# Side-chain substitutions in a minibinder directed at legumain

The binder covered a surface of the asparaginyl peptidase legumain made up of one face of a helix and the strands and loops beside it. This surface mixed aliphatic and aromatic side chains with acidic and basic ones. Every structure and effect described here was computed, and binding was never measured.

Target sequence: MNKTRRNKCYDMFTGHQYNVIVFWCGHGGWNRLAWGDNTIKGKDVRGILAAMHNVGRYRRMLFVIDACYSGSIGEACLGLPGVLFVTAANADEPSKADKKGIDMGVWLSNGFARAFHETVDERPDITLRDLYYILARNTVGSHATIYNAECYGNLFHLTMGEYLNR

Starting binder, 63 residues: MEELMKLKKIEVDGTTFLVELKLLARDDENVLIAYAKDDDDNFYEIRIRDDGGKYTTEKERLN

Backbone model:
């Protein structure tokens, strides 16, 4: 799924034993993702992802989180098999994904989501390592971070092509 | 389908579930797959077919 910008973050899911991209864009807090009046805690994200993997709902998952303190979700989920977390912020910092300009139509994105979409559209076979480098270079006001690579695979060889070839 | 994409809780057969993750099925744009938990930390996959506002649901416990 290449649609991730409009309003709410949407995920692409391929059913059974497939590679899945989850793109979350929204407001976050330390160790939780928030939307409206609800929060989803890191432990609950961890629990559902573990359960999904145990029954074969994904082989590999790329979990991209553009939210404040999004690294704290990555930290809560360390050890999950097959999941790579790419977050717009480390565990101790806000992301600028929620920053707004004064002018209509000037939602000043932090560069993370834009860099992700533009890079993947232009280089659908980019390695995950090179994608991360581009995200890190183009993210403003926070530090793009990777979590759980040791349970995922070799980022120098694995590419976005695993998620985008249909 | 837009209304389903906004749900944070789903009631199925009189039981209310807190949605953790919502995904669209890859091969069927009319199916929403919701992943949810109950108050006892049981995890569920809920498949919701939206046929022009008419819904059918199937639930499967994952753990």
């Amino acid at each position: 799924m290449n649609k991730t910008r409009r309003n709410k973050c949407y995920d692409m899911f391929t059913g059974h034993q497939y590679n899945v991209i989850v793109f979350w864009c929204g407001h976050g807090g330390w160790n939780r993702l928030a939307w409206g009046d609800n929060t989803i805690k890191g432990k609950d994200v961890r629990g559902i992802l573990a359960a999904m993997h145990n029954v074969g709902r994904y082989r590999r998952m790329l979990f991209v989180i553009d939210a404040c303190y999004s690294g704290s979700i990555g930290e809560a989920c360390l050890g999950l098999p097959g999941v790579l977390f790419v977050t717009a912020a480390n565990a101790d910092e806000p992301s600028k994904a929620d920053k707004k300009g004064i002018d209509m139509g000037v939602w000043l994105s932090n560069g993370f989501a834009r860099a992700f979409h533009e890079t993947v559209d232009e280089r659908p076979d980019i390695t995950l390592r090179d994608l991360y480098y581009i995200l890190a270079r183009n993210t403003v006001g926070s530090h793009a971070t990777i979590y759980n690579a040791e349970c995922y695979g070799n980022l120098f060889h694995l590419t976005m092509g695993e998620y985008l070839n249909r | 389908m837009e209304e389903l994409m906004k749900l944070k809780k789903i009631e199925v057969d009189g039981t209310t579930f807190l949605v953790e993750l919502k995904l669209l099925a890859r091969d069927d744009e009319n199916v929403l797959i919701a992943y949810a938990k109950d108050d006892d930390d049981n995890f569920y996959e809920i498949r919701i077919r939206d046929d022009g506002g008419k819904y059918t649901t199937e639930k499967e416990r994952l753990n």

Each design was made from, and compared with, the best sequence so far, termed the incumbent. All substitutions were in the binder.

## Design 1: Glu20Val and Lys22Glu

Together, these strand 2 substitutions were predicted to stabilize the complex greatly, and the design became the incumbent. Glu20 had lain against target Ile48, close to the like charge of target Asp44. Valine kept the packing without the charge, plausibly relieving repulsion. Lys22 had rested on target Trp35, whereas Glu22 had no persistent partner. The binder shifted, bringing its Tyr35 against target Arg57 and its Asp41 into a salt bridge with target Lys43. Neither substitution was tested alone.

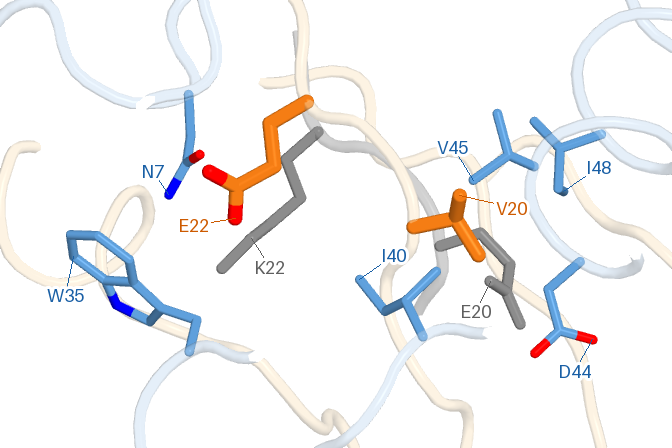
Glu20Val and Lys22Glu near target Trp35, Asp44 and Ile48, with old side chains in gray, new ones in orange and target residues in blue. Only one of the repeated predictions is pictured each time, with dashes for its possible hydrogen bonds; the text goes by what most predictions agree on, which may be fewer bonds.

## Design 2: Leu23Lys and Phe43His

This design was expected to be a much weaker binder and was discarded. Leu23, in strand 2, had contacted target Met12 and Val20, while Phe43, in strand 4, had covered Gly47, Ile48 and Ala51 of the target helix. The variant could not be placed reliably. Charged or polar groups probably suited these nonpolar patches poorly, although either substitution could have been responsible.

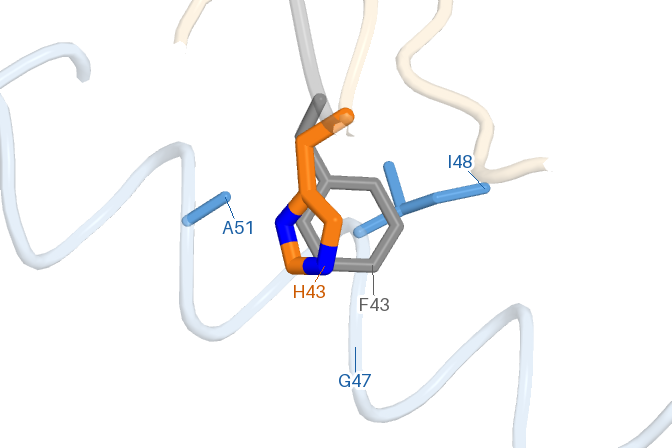
Phe43His beside target Gly47, Ile48 and Ala51.

## Design 3: Arg26Trp, Phe43Gln and Leu62Gly

A large loss of affinity was predicted, and the incumbent stayed. Loop residue Arg26 had only grazed the target, but Phe43 and Leu62 had both packed against its helix at Ala51. No dependable binding mode emerged. Loss of hydrophobic cover on the helix was a plausible cause, consistent with Design 2.

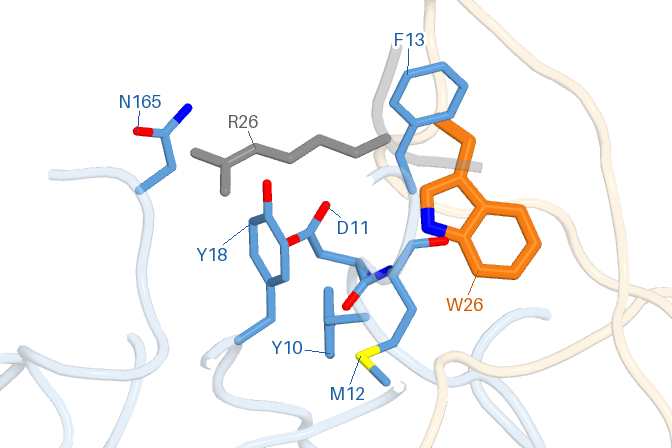
Arg26Trp, overlaid on the incumbent's pose, near target Phe13, Tyr18 and Asn165.

## Design 4: Arg26Lys and Tyr35Arg

The pair was predicted to destabilize the complex and was not kept. In a shifted pose, Lys26 packed on target Asp11 and Phe13. Arg35, in strand 3, still reached target Ile48, Met52 and Arg57, as tyrosine had, but put a positive charge beside Arg57. That repulsion may have outweighed new hydrogen bonds to target Asn38 and Trp35.

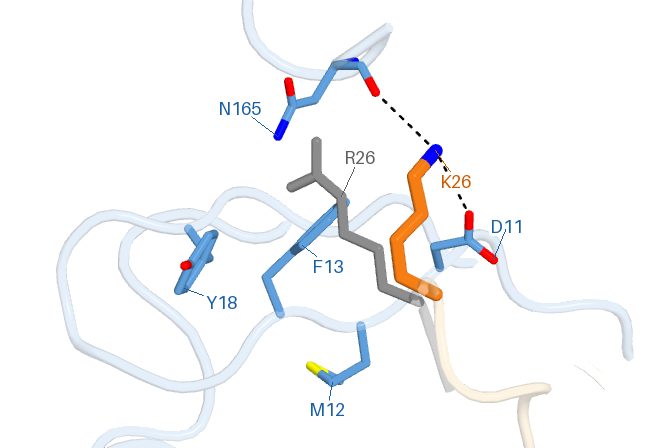
Arg26Lys near target Asp11 and Phe13.

## Design 5: Ala25Ser and Asp27Asn

Predicted affinity was essentially unchanged, and the incumbent was retained. Neither loop position engaged the target consistently before or after substitution, which probably explained the tolerance. Binder Lys8 gained a contact with target Gly36, to no evident benefit.

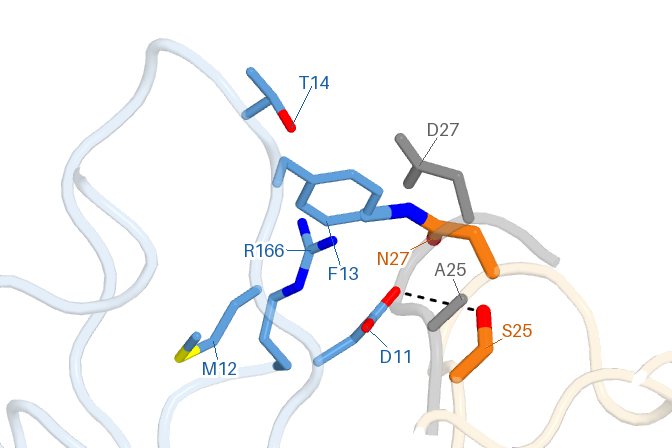
Ala25Ser and Asp27Asn near target residues Asp11 through Thr14.

## Design 6: Lys8Pro

This loop substitution was expected to leave affinity about the same and was not adopted. Lysine had brushed target Asn38, whereas proline packed against both Asn38 and Trp35 of the target. As the pose shifted, binder Lys9 formed a hydrogen bond to Asn38 and binder Leu18 lost contact with it, so gains and losses may have cancelled.

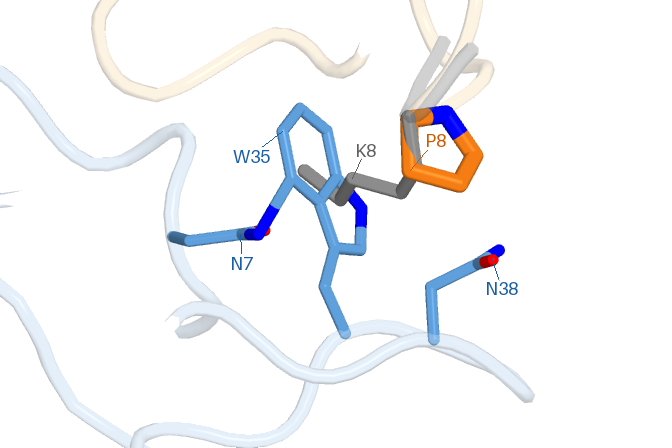
Lys8Pro beside target Trp35 and Asn38.

## Design 7: Leu18Gln

The complex was predicted to be about as stable as before, leaving the incumbent in place. Leu18, in strand 2, had packed on target Asn38. Glutamine instead lay against target Ile40 and hydrogen-bonded to the backbone of target Thr39, suggesting room for a polar group here. Binder Tyr35 lost contact with target Arg57.

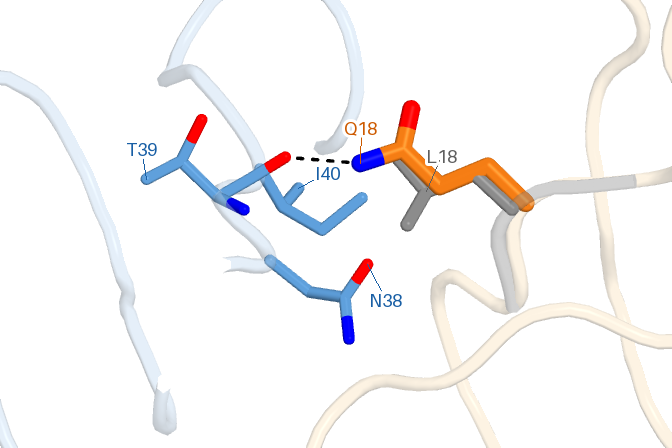
Leu18Gln beside target Asn38, Thr39 and Ile40.

## Design 8: Met5Ile

No appreciable change in affinity was predicted, and the substitution was dropped. Met5, in the binder's helix, had made glancing contact with target Lys8, and isoleucine made none that lasted. The repositioned binder placed Leu7 against target Ala34, Asn38 and Thr39, but drew its Tyr35 away from target Ile48.

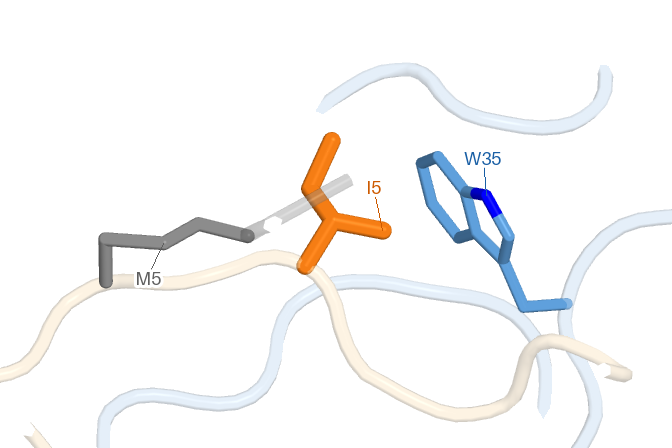
Met5Ile near target Trp35, with the earlier binder overlaid on the new pose.

## Design 9: Asp27Arg and Arg47Tyr

This design was expected to bind about as well as the incumbent, which remained. Position 27 stayed out of contact, and Tyr47, in strand 4, just reached target Arg57, where arginine had had no steady partner. A shift brought binder Met5 onto target Val22, Phe23 and Trp24, perhaps offsetting the loss of binder Glu60's salt bridge to Arg57 and binder Tyr35's packing on target Ile48.

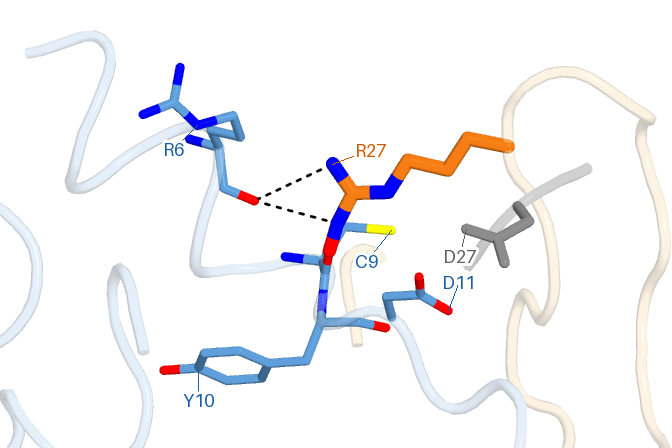
Asp27Arg near target Cys9, Tyr10 and Asp11, with the earlier binder overlaid on the new pose.

## Design 10: Glu22Ile, Leu23Trp and Glu60Arg

These substitutions were expected to enhance affinity and together gave a new incumbent. Position 22 still lacked a steady contact. Leu23 had touched target Met12 and Val20, whereas the larger indole spanned target Cys9, Val20 and Met52. In the shifted pose, binder Lys9 hydrogen-bonded to target Asn38, and binder Val19 formed a backbone hydrogen bond with target Trp35. These gains may have outweighed the change at position 60, in strand 5, where a salt bridge to target Arg57 gave way to neighbouring like charges.

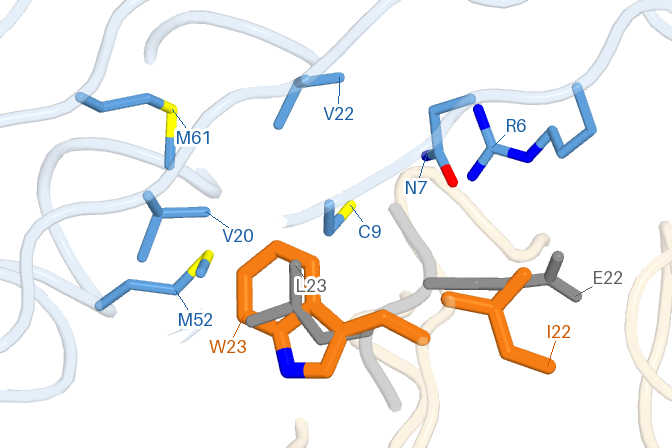
Leu23Trp and Glu22Ile near target Cys9, Val20 and Met52.

## Design 11: Leu7Tyr and Tyr35Leu

Severe destabilization was predicted, and the pair was rejected. Loop residue Leu7 had scarcely touched target Trp35, while binder Tyr35 had stretched across target Ile48, Met52 and Arg57. The variant's placement was uncertain. Leucine may have lacked the ring's reach and flat face, though added bulk at position 7 could also have interfered.

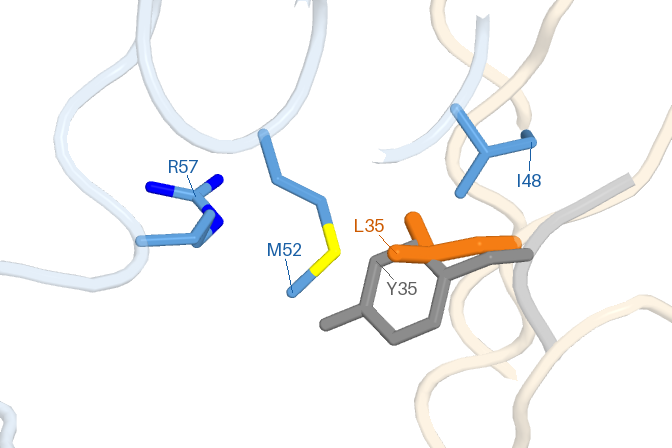
Tyr35Leu beside target Ile48, Met52 and Arg57.

## Design 12: Leu7Ala, Ala36Lys and Glu45Tyr

A far weaker binder was expected, so the incumbent stood. Leu7 and Ala36 had made only marginal contacts, with target Trp35 and Ile48 respectively, while Glu45, in strand 4, had formed a salt bridge with target Arg57. No reliable pose was obtained. Losing that bridge or placing lysine near nonpolar Ile48 could have been costly, but the effects were not separated.

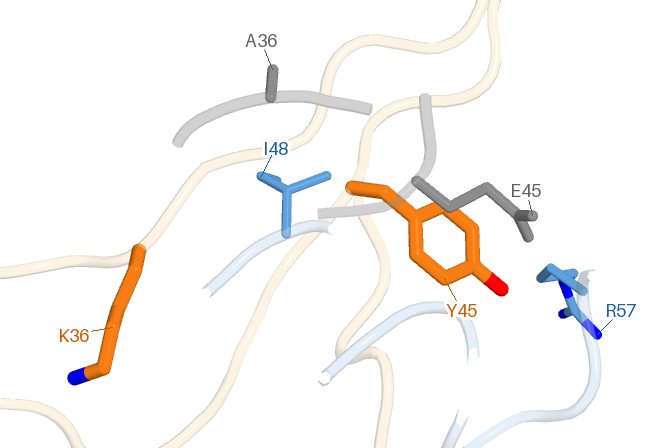
Glu45Tyr and Ala36Lys, overlaid on the incumbent's pose, near target Ile48 and Arg57.

## Design 13: Lys8Ala and Arg26Gly

Predicted stability hardly moved, and neither substitution was carried forward. Ala8 kept contact with target Trp35 and exchanged target Gly36 for Asn38. Glycine gave up Arg26's packing, its salt bridge with target Asp11 and its hydrogen bond to the backbone of target Met12. Either these contributed little, or new packing by binder Val20 and Leu21 on target Ile40 and Tyr10 compensated.

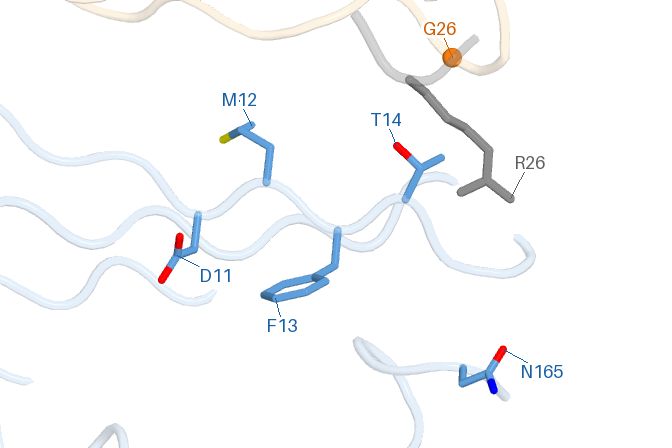
Arg26Gly near target Asp11, Met12 and Phe13.

## Design 14: Leu18Trp

This substitution was expected to reduce affinity and was set aside. Tryptophan packed on target Asn38 as leucine had, but the hydrogen bond from binder Lys9 to that residue disappeared. Since the slimmer glutamine had been tolerated earlier, the indole's bulk was a possible cause.

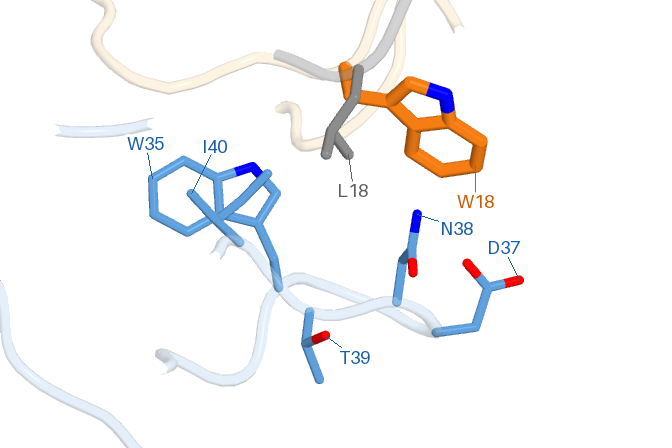
Leu18Trp near target Trp35, Asn38 and Ile40.

## Design 15: Val20Leu and Trp23Leu

The combination was predicted to be neutral for affinity, and the incumbent was kept. Leu20 added target Ile40 and Asp44 to valine's contact with target Ile48. Leu23 retained target Val20 and regained Met12, but lost Cys9 and Met52. A gain at one position might have masked a loss at the other.

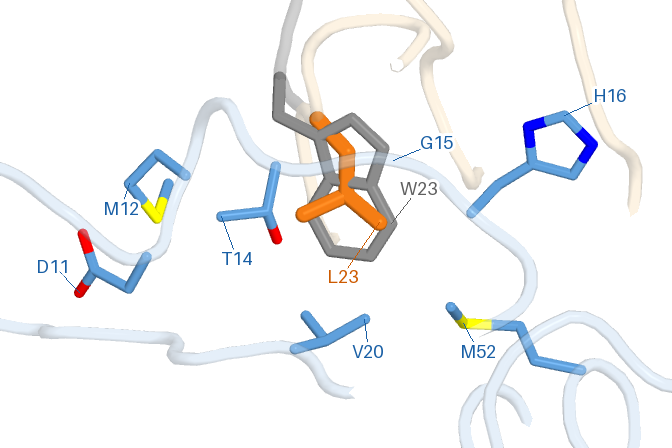
Trp23Leu near target Met12, Val20 and Met52.

## Design 16: Val20Leu

Alone, this substitution was predicted to stabilize the complex, and the design became the incumbent. Leucine again extended from target Ile48 to Ile40 and Asp44, probably filling the space better than valine. Because this design differed from Design 15 only at position 23, the comparison also favored tryptophan over leucine there.

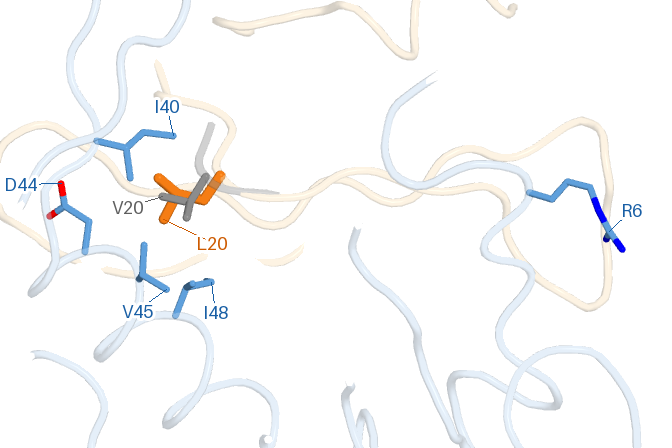
Val20Leu beside target Ile40, Asp44 and Ile48.

## Design 17: Leu20Ser, Tyr35Asn and Leu62Val

Affinity was expected to fall sharply, and the incumbent was retained. All three original side chains had packed against the target helix: Leu20 at Asp44 and Ile48, Tyr35 at Ile48 and Met52, and Leu62 at Ala51. With smaller replacements, two of them polar, the binder could not be positioned convincingly, probably because too little nonpolar contact remained.

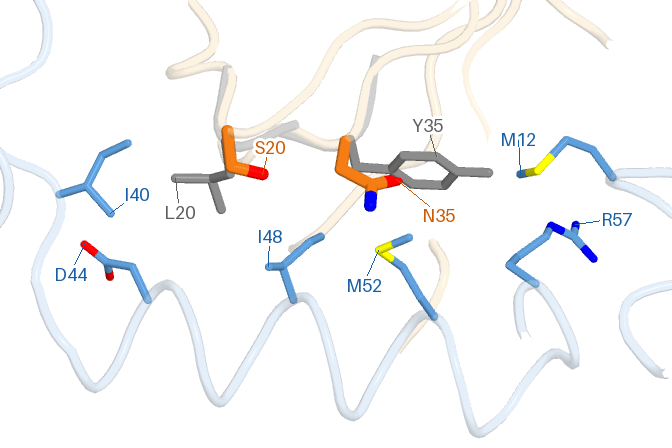
Leu20Ser and Tyr35Asn, overlaid on the incumbent's pose, near target Ile40, Ile48, Met52 and Arg57.

## The final design and the target's preferences

Design 16 was the best overall, carrying Glu20Leu, Lys22Ile, Leu23Trp and Glu60Arg relative to the start. It had a confidently modelled interface and was expected to be a much stronger binder than the starting sequence.

Final sequence: MEELMKLKKIEVDGTTFLVLLIWLARDDENVLIAYAKDDDDNFYEIRIRDDGGKYTTEKRRLN

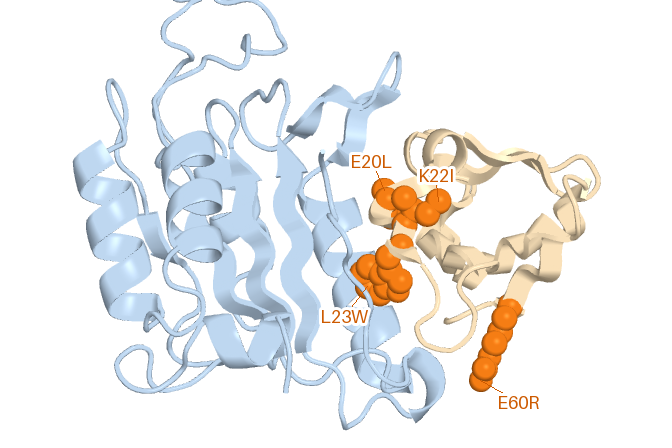
The final complex, with the target in pale blue, the binder in pale orange and side chains that differ from the start as orange spheres.

The predictions favored broad hydrophobic coverage of the target helix and adjoining strands. The clearest evidence supported binder Leu20 against target Ile40 and Ile48, and binder Trp23 against target Val20 and Met52. Binder Leu21 also packed on target Val22, Met52 and Phe63, but was never varied. Aromatic residues at binder positions 35 and 43 and leucine at 62 covered the rest of the helix face. Every design replacing one of these three fared worse, although each also carried other substitutions.

Around this core, the final model paired binder Lys37, Asp41 and Glu45 with target Asp44, Lys43 and Arg57, respectively, and hydrogen-bonded binder Lys9 and Val19 to target Asn38 and Trp35. Binder positions 5, 8, 25, 27 and 47 tolerated the substitutions tried, as did position 26 when changed to glycine.

The predictions argued against tryptophan at binder position 18 and, less directly, against an acid at 20, a positive charge at 35, and small or polar replacements within the hydrophobic core. Like charges were not always prohibitive, since binder Arg60 remained close to target Arg57 in the final design.